Researcher: The binder, a nanobody, covers a mostly helical surface of the replicative DNA helicase from Bacillota, where hydrophobic side chains lie among polar and acidic ones.

The target sequence is: MQYTDAEAALIGGLISTYFFQPAVSASLKDAYSRVLEHLHQNALTSSDLQQIRKAVNFLMPMCQANRQTQRELMGVNARTTALLNGSR

The starting nanobody is: EVQLVESGGGVVQPGGSLRLSCAASGFTLRYITMYWYRQAAGIERELIARISIRDRKYYVDSVKGRFTISRDNSENTMYLQMNSLRAEDTGLYYCAKRDYFRPGPDGNIWGQGTLVTVSS

Folding the sequences together gives this model.
Amino acid sequence: MQYTDAEAALIGGLISTYFFQPAVSASLKDAYSRVLEHLHQNALTSSDLQQIRKAVNFLMPMCQANRQTQRELMGVNARTTALLNGSR
Amino acid sequence: EVQLVESGGGVVQPGGSLRLSCAASGFTLRYITMYWYRQAAGIERELIARISIRDRKYYVDSVKGRFTISRDNSENTMYLQMNSLRAEDTGLYYCAKRDYFRPGPDGNIWGQGTLVTVSS
Repeated sequence: MQYTDAEAALIGGLISTYFFQPAVSASLKDAYSRVLEHLHQNALTSSDLQQIRKAVNFLMPMCQANRQTQRELMGVNARTTALLNGSR
Repeated sequence: EVQLVESGGGVVQPGGSLRLSCAASGFTLRYITMYWYRQAAGIERELIARISIRDRKYYVDSVKGRFTISRDNSENTMYLQMNSLRAEDTGLYYCAKRDYFRPGPDGNIWGQGTLVTVSS
């Protein structure tokens, strides 16, 4: 079980847009660079999934004016939970 | 600030080739879906190519086999290689990315466009 291509693209796009801005600390950029590379390689760990959930929950209020993005992020959160449960 | 800048447009004879570039700033393009659109005079913009995560690619039927989308992550730049150009390929070419935060039908972030003219 893994994210769909659409889910992975959304996660990648949101994280790449927000967390790689100049104001974001180098350590946080490094952490999310590793997560996104694992996503790109289809090699997410449980730690990566936890970090994706944190990022999505942080970014979802910023997407409140975009109902399509909100609906898609709810789907991502459900998928993340399923993936974490499957990795036990 | 997110910006996209297209370049590489020009005048070319039918059957010729051009390579368009889309330089990205304010985000890392490696992990997101990027688009090429074109707009002929008097017509709405048309999606022609898309590259998504893991470099999965889509092309509209009219350009399949002639156009190739790609990206160079070290230069944060996307490309459109256009071969076997036809008069019908004439138009303004735009790169775009989705604006995840802003609603509405124009939910993309766009470059300014680069003009491609295919004429004898």

Modeller: Every structure and binding effect we discuss is computed rather than measured. Numbering is sequential along each chain, with no antibody scheme.

Researcher: Is the binder weaker or stronger with Phe101→Ile, in CDR3?

Modeller: Neither, by prediction. The phenylalanine rests against the target's Leu14, Met62 and Cys63, whereas isoleucine meets target Tyr18. One hydrophobic contact may substitute for another. The starting design remains the incumbent, our best so far.

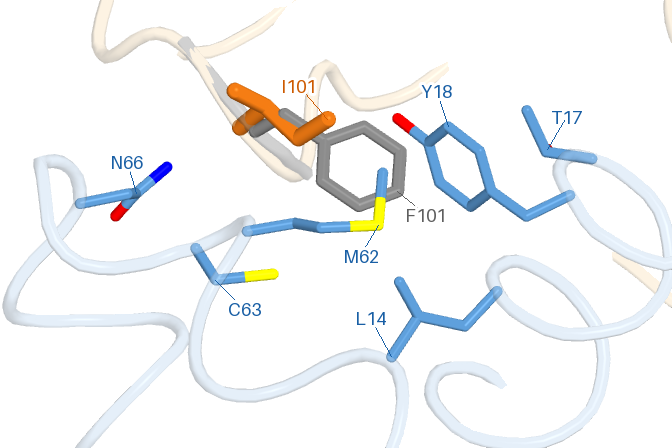
Phe101→Ile near target Leu14, Tyr18, Met62 and Cys63, with the old side chain gray, the new one orange and target residues blue. Throughout, dashed lines are the polar contacts of just the one model drawn; the discussion ignores those that don't recur across predictions.

Researcher: Is binding preserved in the CDR3 variant Asp99→Gln?

Modeller: Essentially preserved in the model, so the incumbent stays. A backbone hydrogen bond to target Asn66 gives way to a hydrogen bond to target Tyr18, apparently an even trade.

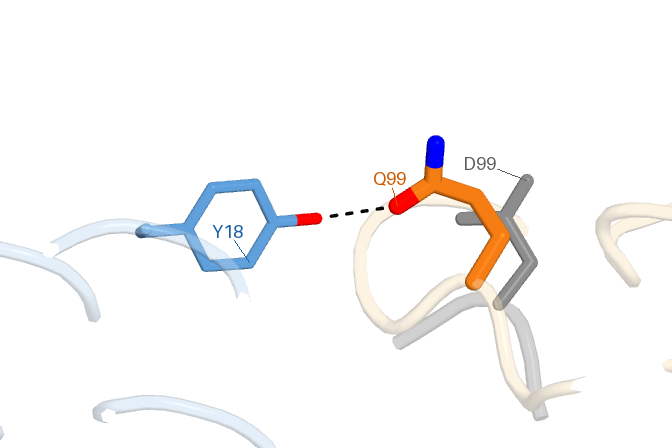
Asp99→Gln beside target Tyr18.

Researcher: Estimate whether Thr28→Ser in CDR1, together with Ile53→Leu in CDR2, improves, impairs or maintains binding.

Modeller: It likely maintains predicted binding, and neither mutation is kept. Serine, a methyl group smaller, only grazes target Phe20, where threonine packs. Leucine keeps the target's Ala8, Leu39 and His40 but loses Ala9, and binder Arg54 loses its salt bridge to target Asp5.

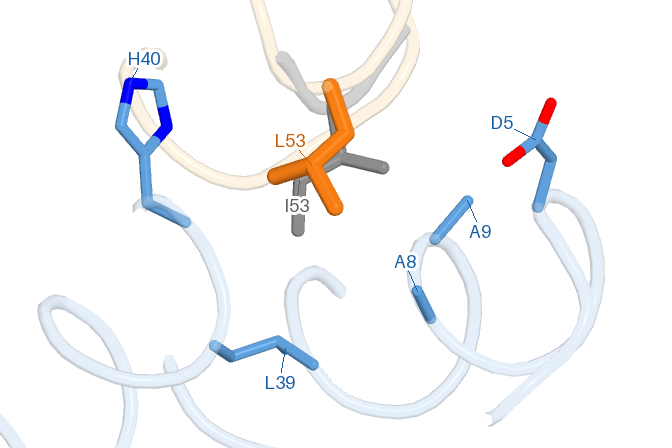
Ile53→Leu among target Ala8, Ala9, Leu39 and His40.

Researcher: Is Phe101→Val tolerated without loss of affinity?

Modeller: Yes, computed affinity is about unchanged, and the incumbent stands. Like isoleucine, valine leaves the ring's partners for target Tyr18, suggesting that an aromatic group is dispensable here.

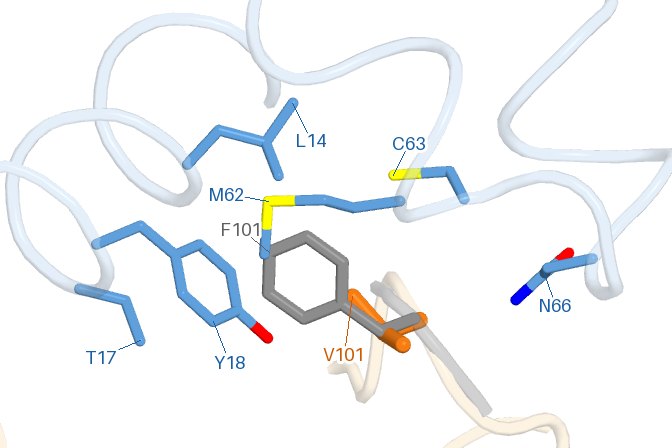
Phe101→Val near target Leu14, Tyr18, Met62 and Cys63.

Researcher: Weaker or stronger with Ile53→Val?

Modeller: Neither, as modelled, so it is not adopted. The shorter valine keeps target Ala8 and Ala9 but exchanges Leu39 and His40 for Asp5. A new hydrogen bond from binder Ser52 to that aspartate may compensate.

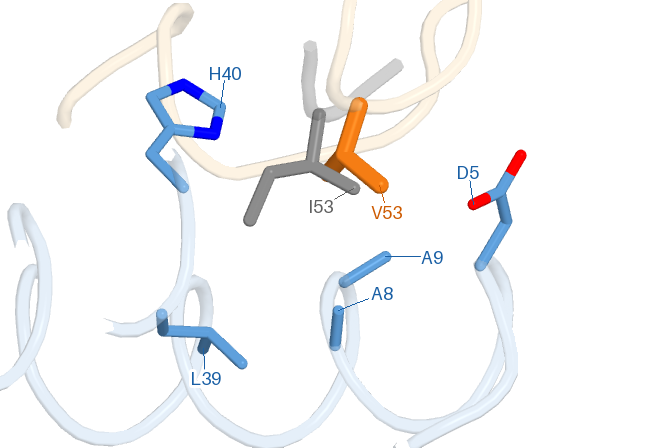
Ile53→Val among target Asp5, Ala8, Ala9, Leu39 and His40.

Researcher: Is binding preserved with Ile53→Leu alone?

Modeller: Preserved and improved, in the prediction, making this the new incumbent. The contacts don't explain it: leucine retains only target Ala8, and binder Arg56 loses its packing against target Asp5 while keeping the salt bridge. The comparison suggests that Thr28→Ser offsets this benefit in the earlier pair.

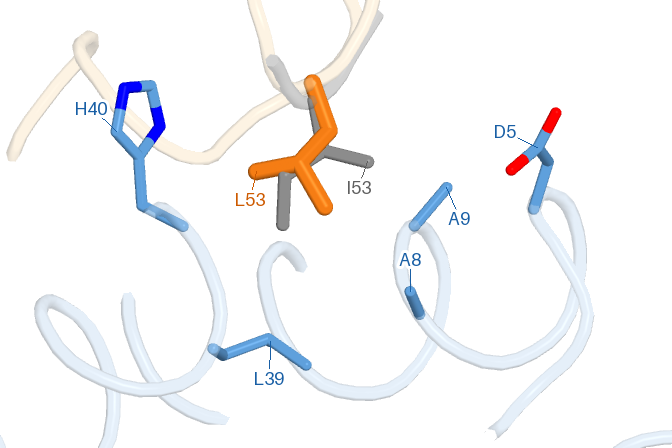
Ile53→Leu near target Asp5, Ala8, Ala9, Leu39 and His40.

Researcher: What is your estimate for Tyr100→Ser with Phe101→Tyr, both in CDR3?

Modeller: They likely impair binding, by a large predicted margin, and are discarded. Neither new residue can be placed reliably. In the incumbent, Tyr100 lies against the target's Leu10, Gly13 and Leu14, with backbone hydrogen bonds to Asn66 and Thr69. Serine is plausibly too small and polar for that patch, but this variant cannot separate the two mutations.

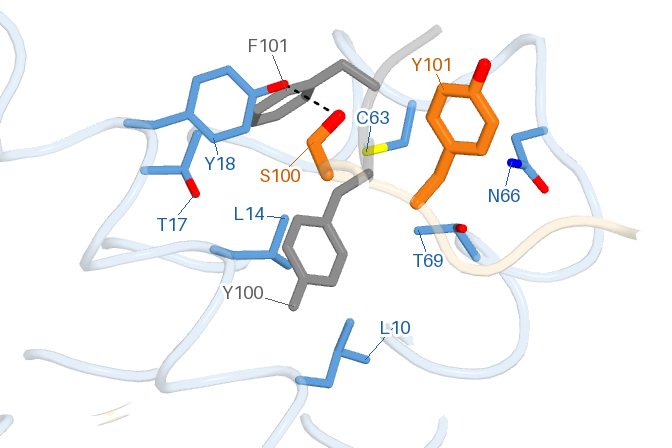
Tyr100→Ser and Phe101→Tyr with target Leu10, Leu14, Asn66 and Thr69.

Researcher: Is Arg54→Asn, in CDR2, tolerated without loss of affinity?

Modeller: No, predicted affinity falls, so arginine stays. It hydrogen-bonds to the backbone of target Leu39 and His40 and lies against His40 and Asn42. Asparagine merely brushes that histidine, probably lacking the reach or surface to do more.

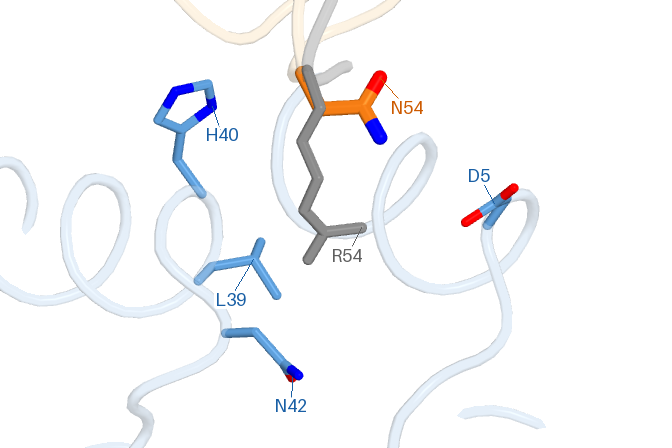
Arg54→Asn beside target Leu39, His40 and Asn42.

Researcher: Weaker or stronger with Ile32→Tyr in CDR1 plus Arg56→Lys in CDR2?

Modeller: Weaker, by prediction, and both are dropped. Lysine preserves the salt bridge to target Asp5. Where isoleucine touches target Gly13 and Ser16, tyrosine hydrogen-bonds to the Gly13 backbone and to Thr17. However, binder Thr28 loses target Ser16 and Phe20, and binder Tyr31 loses its hydrogen bond to target Glu37. The bulky ring may displace its neighbours, though neither mutation is isolated.

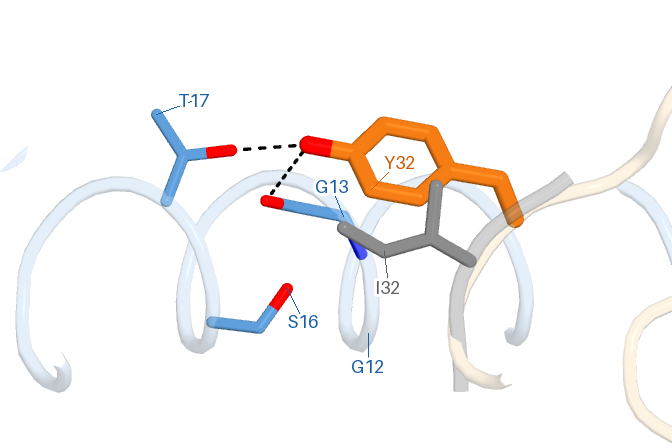
Ile32→Tyr against target Gly12, Gly13, Ser16 and Thr17.

Researcher: Is binding preserved in the Arg54→His variant?

Modeller: Yes, essentially preserved in the model, leaving the incumbent in place. Histidine reproduces arginine's bonds to the backbone of target Leu39 and His40, and its packing against His40 and Asn42. Set beside the asparagine result, this suggests that those contacts matter more than a full positive charge.

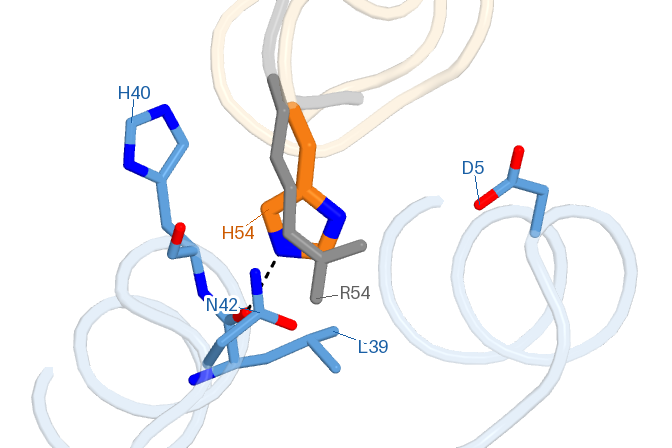
Arg54→His beside target Leu39, His40 and Asn42.

Researcher: Would Tyr100→His improve, impair or maintain binding?

Modeller: It likely impairs modelled binding, so tyrosine is retained. Histidine still meets target Leu10 and Leu14 and bonds to Thr69, but the Gly13 contact and the backbone bond to Asn66 disappear. A smaller, more polar ring seems to fill this hydrophobic site less well.

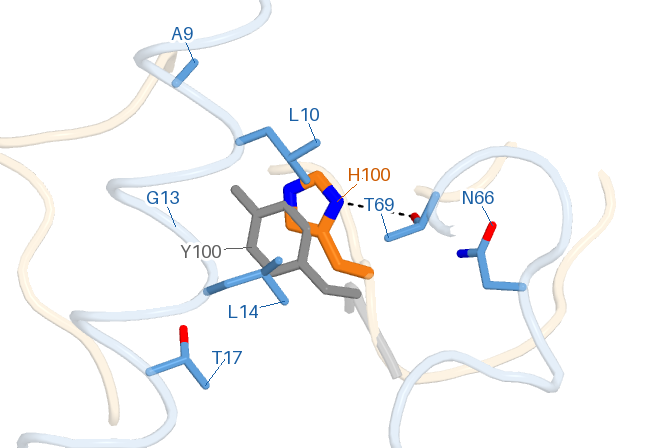
Tyr100→His among target Leu10, Gly13, Leu14, Asn66 and Thr69.

Researcher: Is Thr28→Ile, with Gly104→Ser in CDR3, tolerated without loss of affinity?

Modeller: Yes, and predicted affinity even improves, so both join the incumbent. Like threonine, isoleucine sits against target Phe20, and packing on target Ser16 is replaced by a hydrogen bond between backbones. Binder residue 104 makes no lasting target contact in either form. A more hydrophobic partner for the phenyl ring is a plausible cause, but serine could also influence the loop's shape.

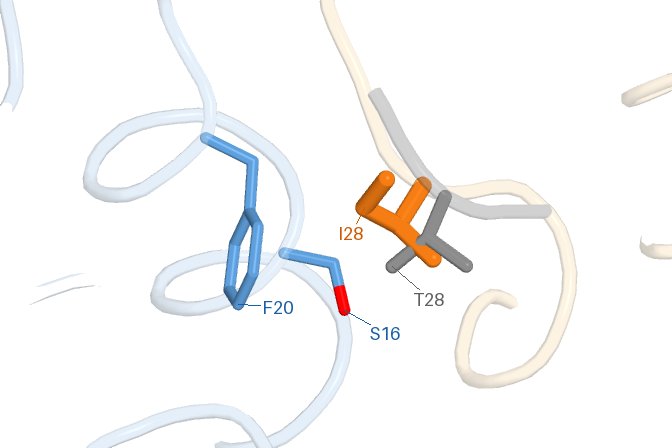
Thr28→Ile beside target Ser16 and Phe20.

Researcher: Weaker or stronger with Ser52→Ala, in CDR2?

Modeller: Neither is expected, and serine stays. Neither side chain engages the target consistently, so the hydroxyl appears to contribute little.

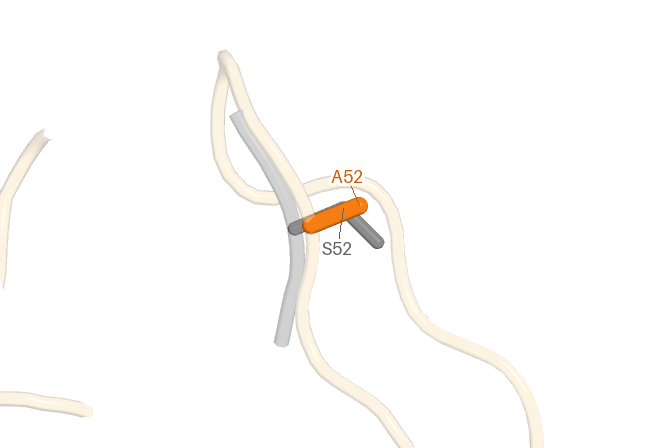
Ser52→Ala, with no target residue close enough to draw.

Researcher: Is binding preserved with Tyr31→Thr, in CDR1?

Modeller: No, predicted binding is reduced, and the incumbent holds. Tyrosine spans the target's Leu36, Glu37 and His40 and hydrogen-bonds to Glu37. Threonine keeps target Leu36 and bonds to Ser16 and the Gly12 backbone, but misses Glu37 and His40. Its new bonds apparently cannot replace the long aromatic side chain.

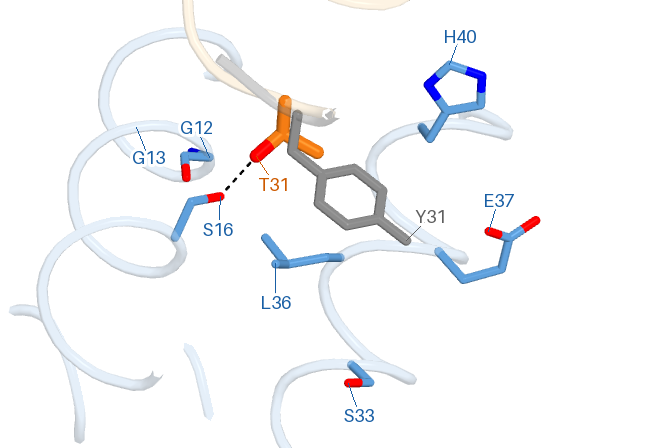
Tyr31→Thr among target Gly12, Ser16, Leu36, Glu37 and His40.

Researcher: Estimate the effect of Ile32→Asp on binding.

Modeller: It likely improves predicted binding, and the variant becomes the incumbent. Both side chains rest on target Gly13, and aspartate forms no salt bridge, so its own contacts don't explain the gain. The effect may be indirect: binder Tyr31 gains a backbone bond to target Gly13, binder Arg54 bonds to target Asn42, and binder Phe101 reaches target Tyr18.

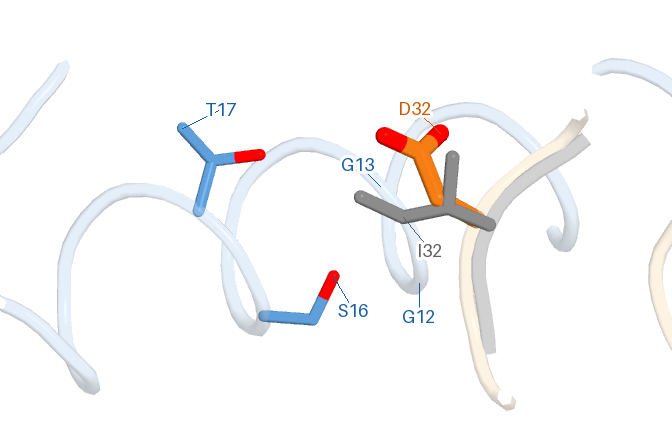
Ile32→Asp against target Gly12, Gly13, Ser16 and Thr17.

Researcher: Is Phe101→Glu tolerated without loss of affinity?

Modeller: Yes, with computed affinity about unchanged, so phenylalanine remains. Glutamate gives up packing against the target's Leu14, Tyr18, Met62 and Cys63 and hydrogen-bonds to Tyr18 instead. That tyrosine, with both a ring and a hydroxyl, may accommodate quite different partners.

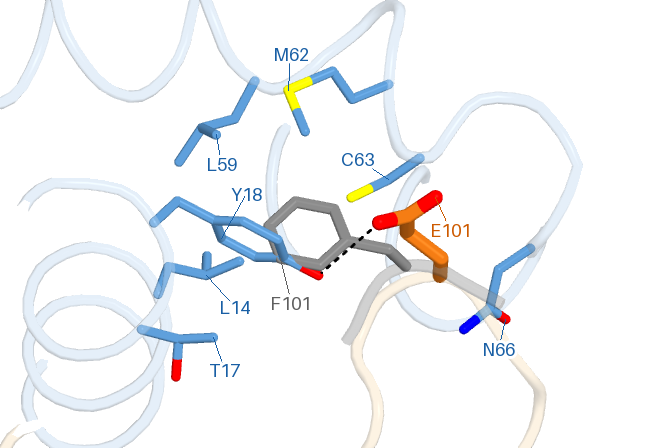
Phe101→Glu near target Leu14, Tyr18, Met62 and Cys63.

Researcher: Which design is best overall?

Modeller: The one carrying Thr28→Ile, Ile32→Asp, Ile53→Leu and Gly104→Ser. It is predicted to bind far better than the start, and its interface is modelled with confidence.

Its sequence is: EVQLVESGGGVVQPGGSLRLSCAASGFILRYDTMYWYRQAAGIERELIARISLRDRKYYVDSVKGRFTISRDNSENTMYLQMNSLRAEDTGLYYCAKRDYFRPSPDGNIWGQGTLVTVSS

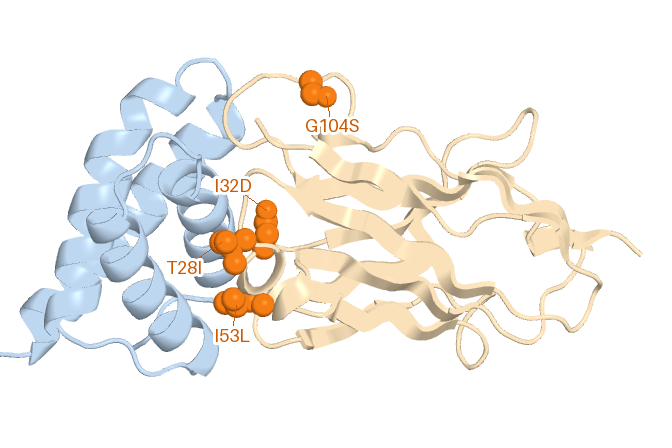
The final complex, with the target pale blue, the binder pale orange and side chains that differ from the start as orange spheres.

Researcher: What does this target want from a binder?

Modeller: The predictions favor two binder tyrosines: Tyr100 on the target's Leu10, Gly13 and Leu14, and Tyr31 across its Leu36, Glu37 and His40. Binder position 54 needs a side chain that reaches the backbone of target Leu39 and His40, as arginine and histidine do. The models also prefer leucine at 53 by target Ala8, aspartate at 32 over target Gly13, and isoleucine at 28 by target Phe20, the last seen only together with binder Ser104.

Binder Arg30, Arg56 and Arg98 form salt bridges with target Glu37, Asp5 and Glu72 respectively, though no variant isolates their value. Binder positions 52, 99 and 101 accept the single mutations tried. The predictions argue against shrinking either tyrosine or putting asparagine at 54 and, less certainly, against a bulky ring at 32. New hydrogen bonds do not reliably make up for lost packing.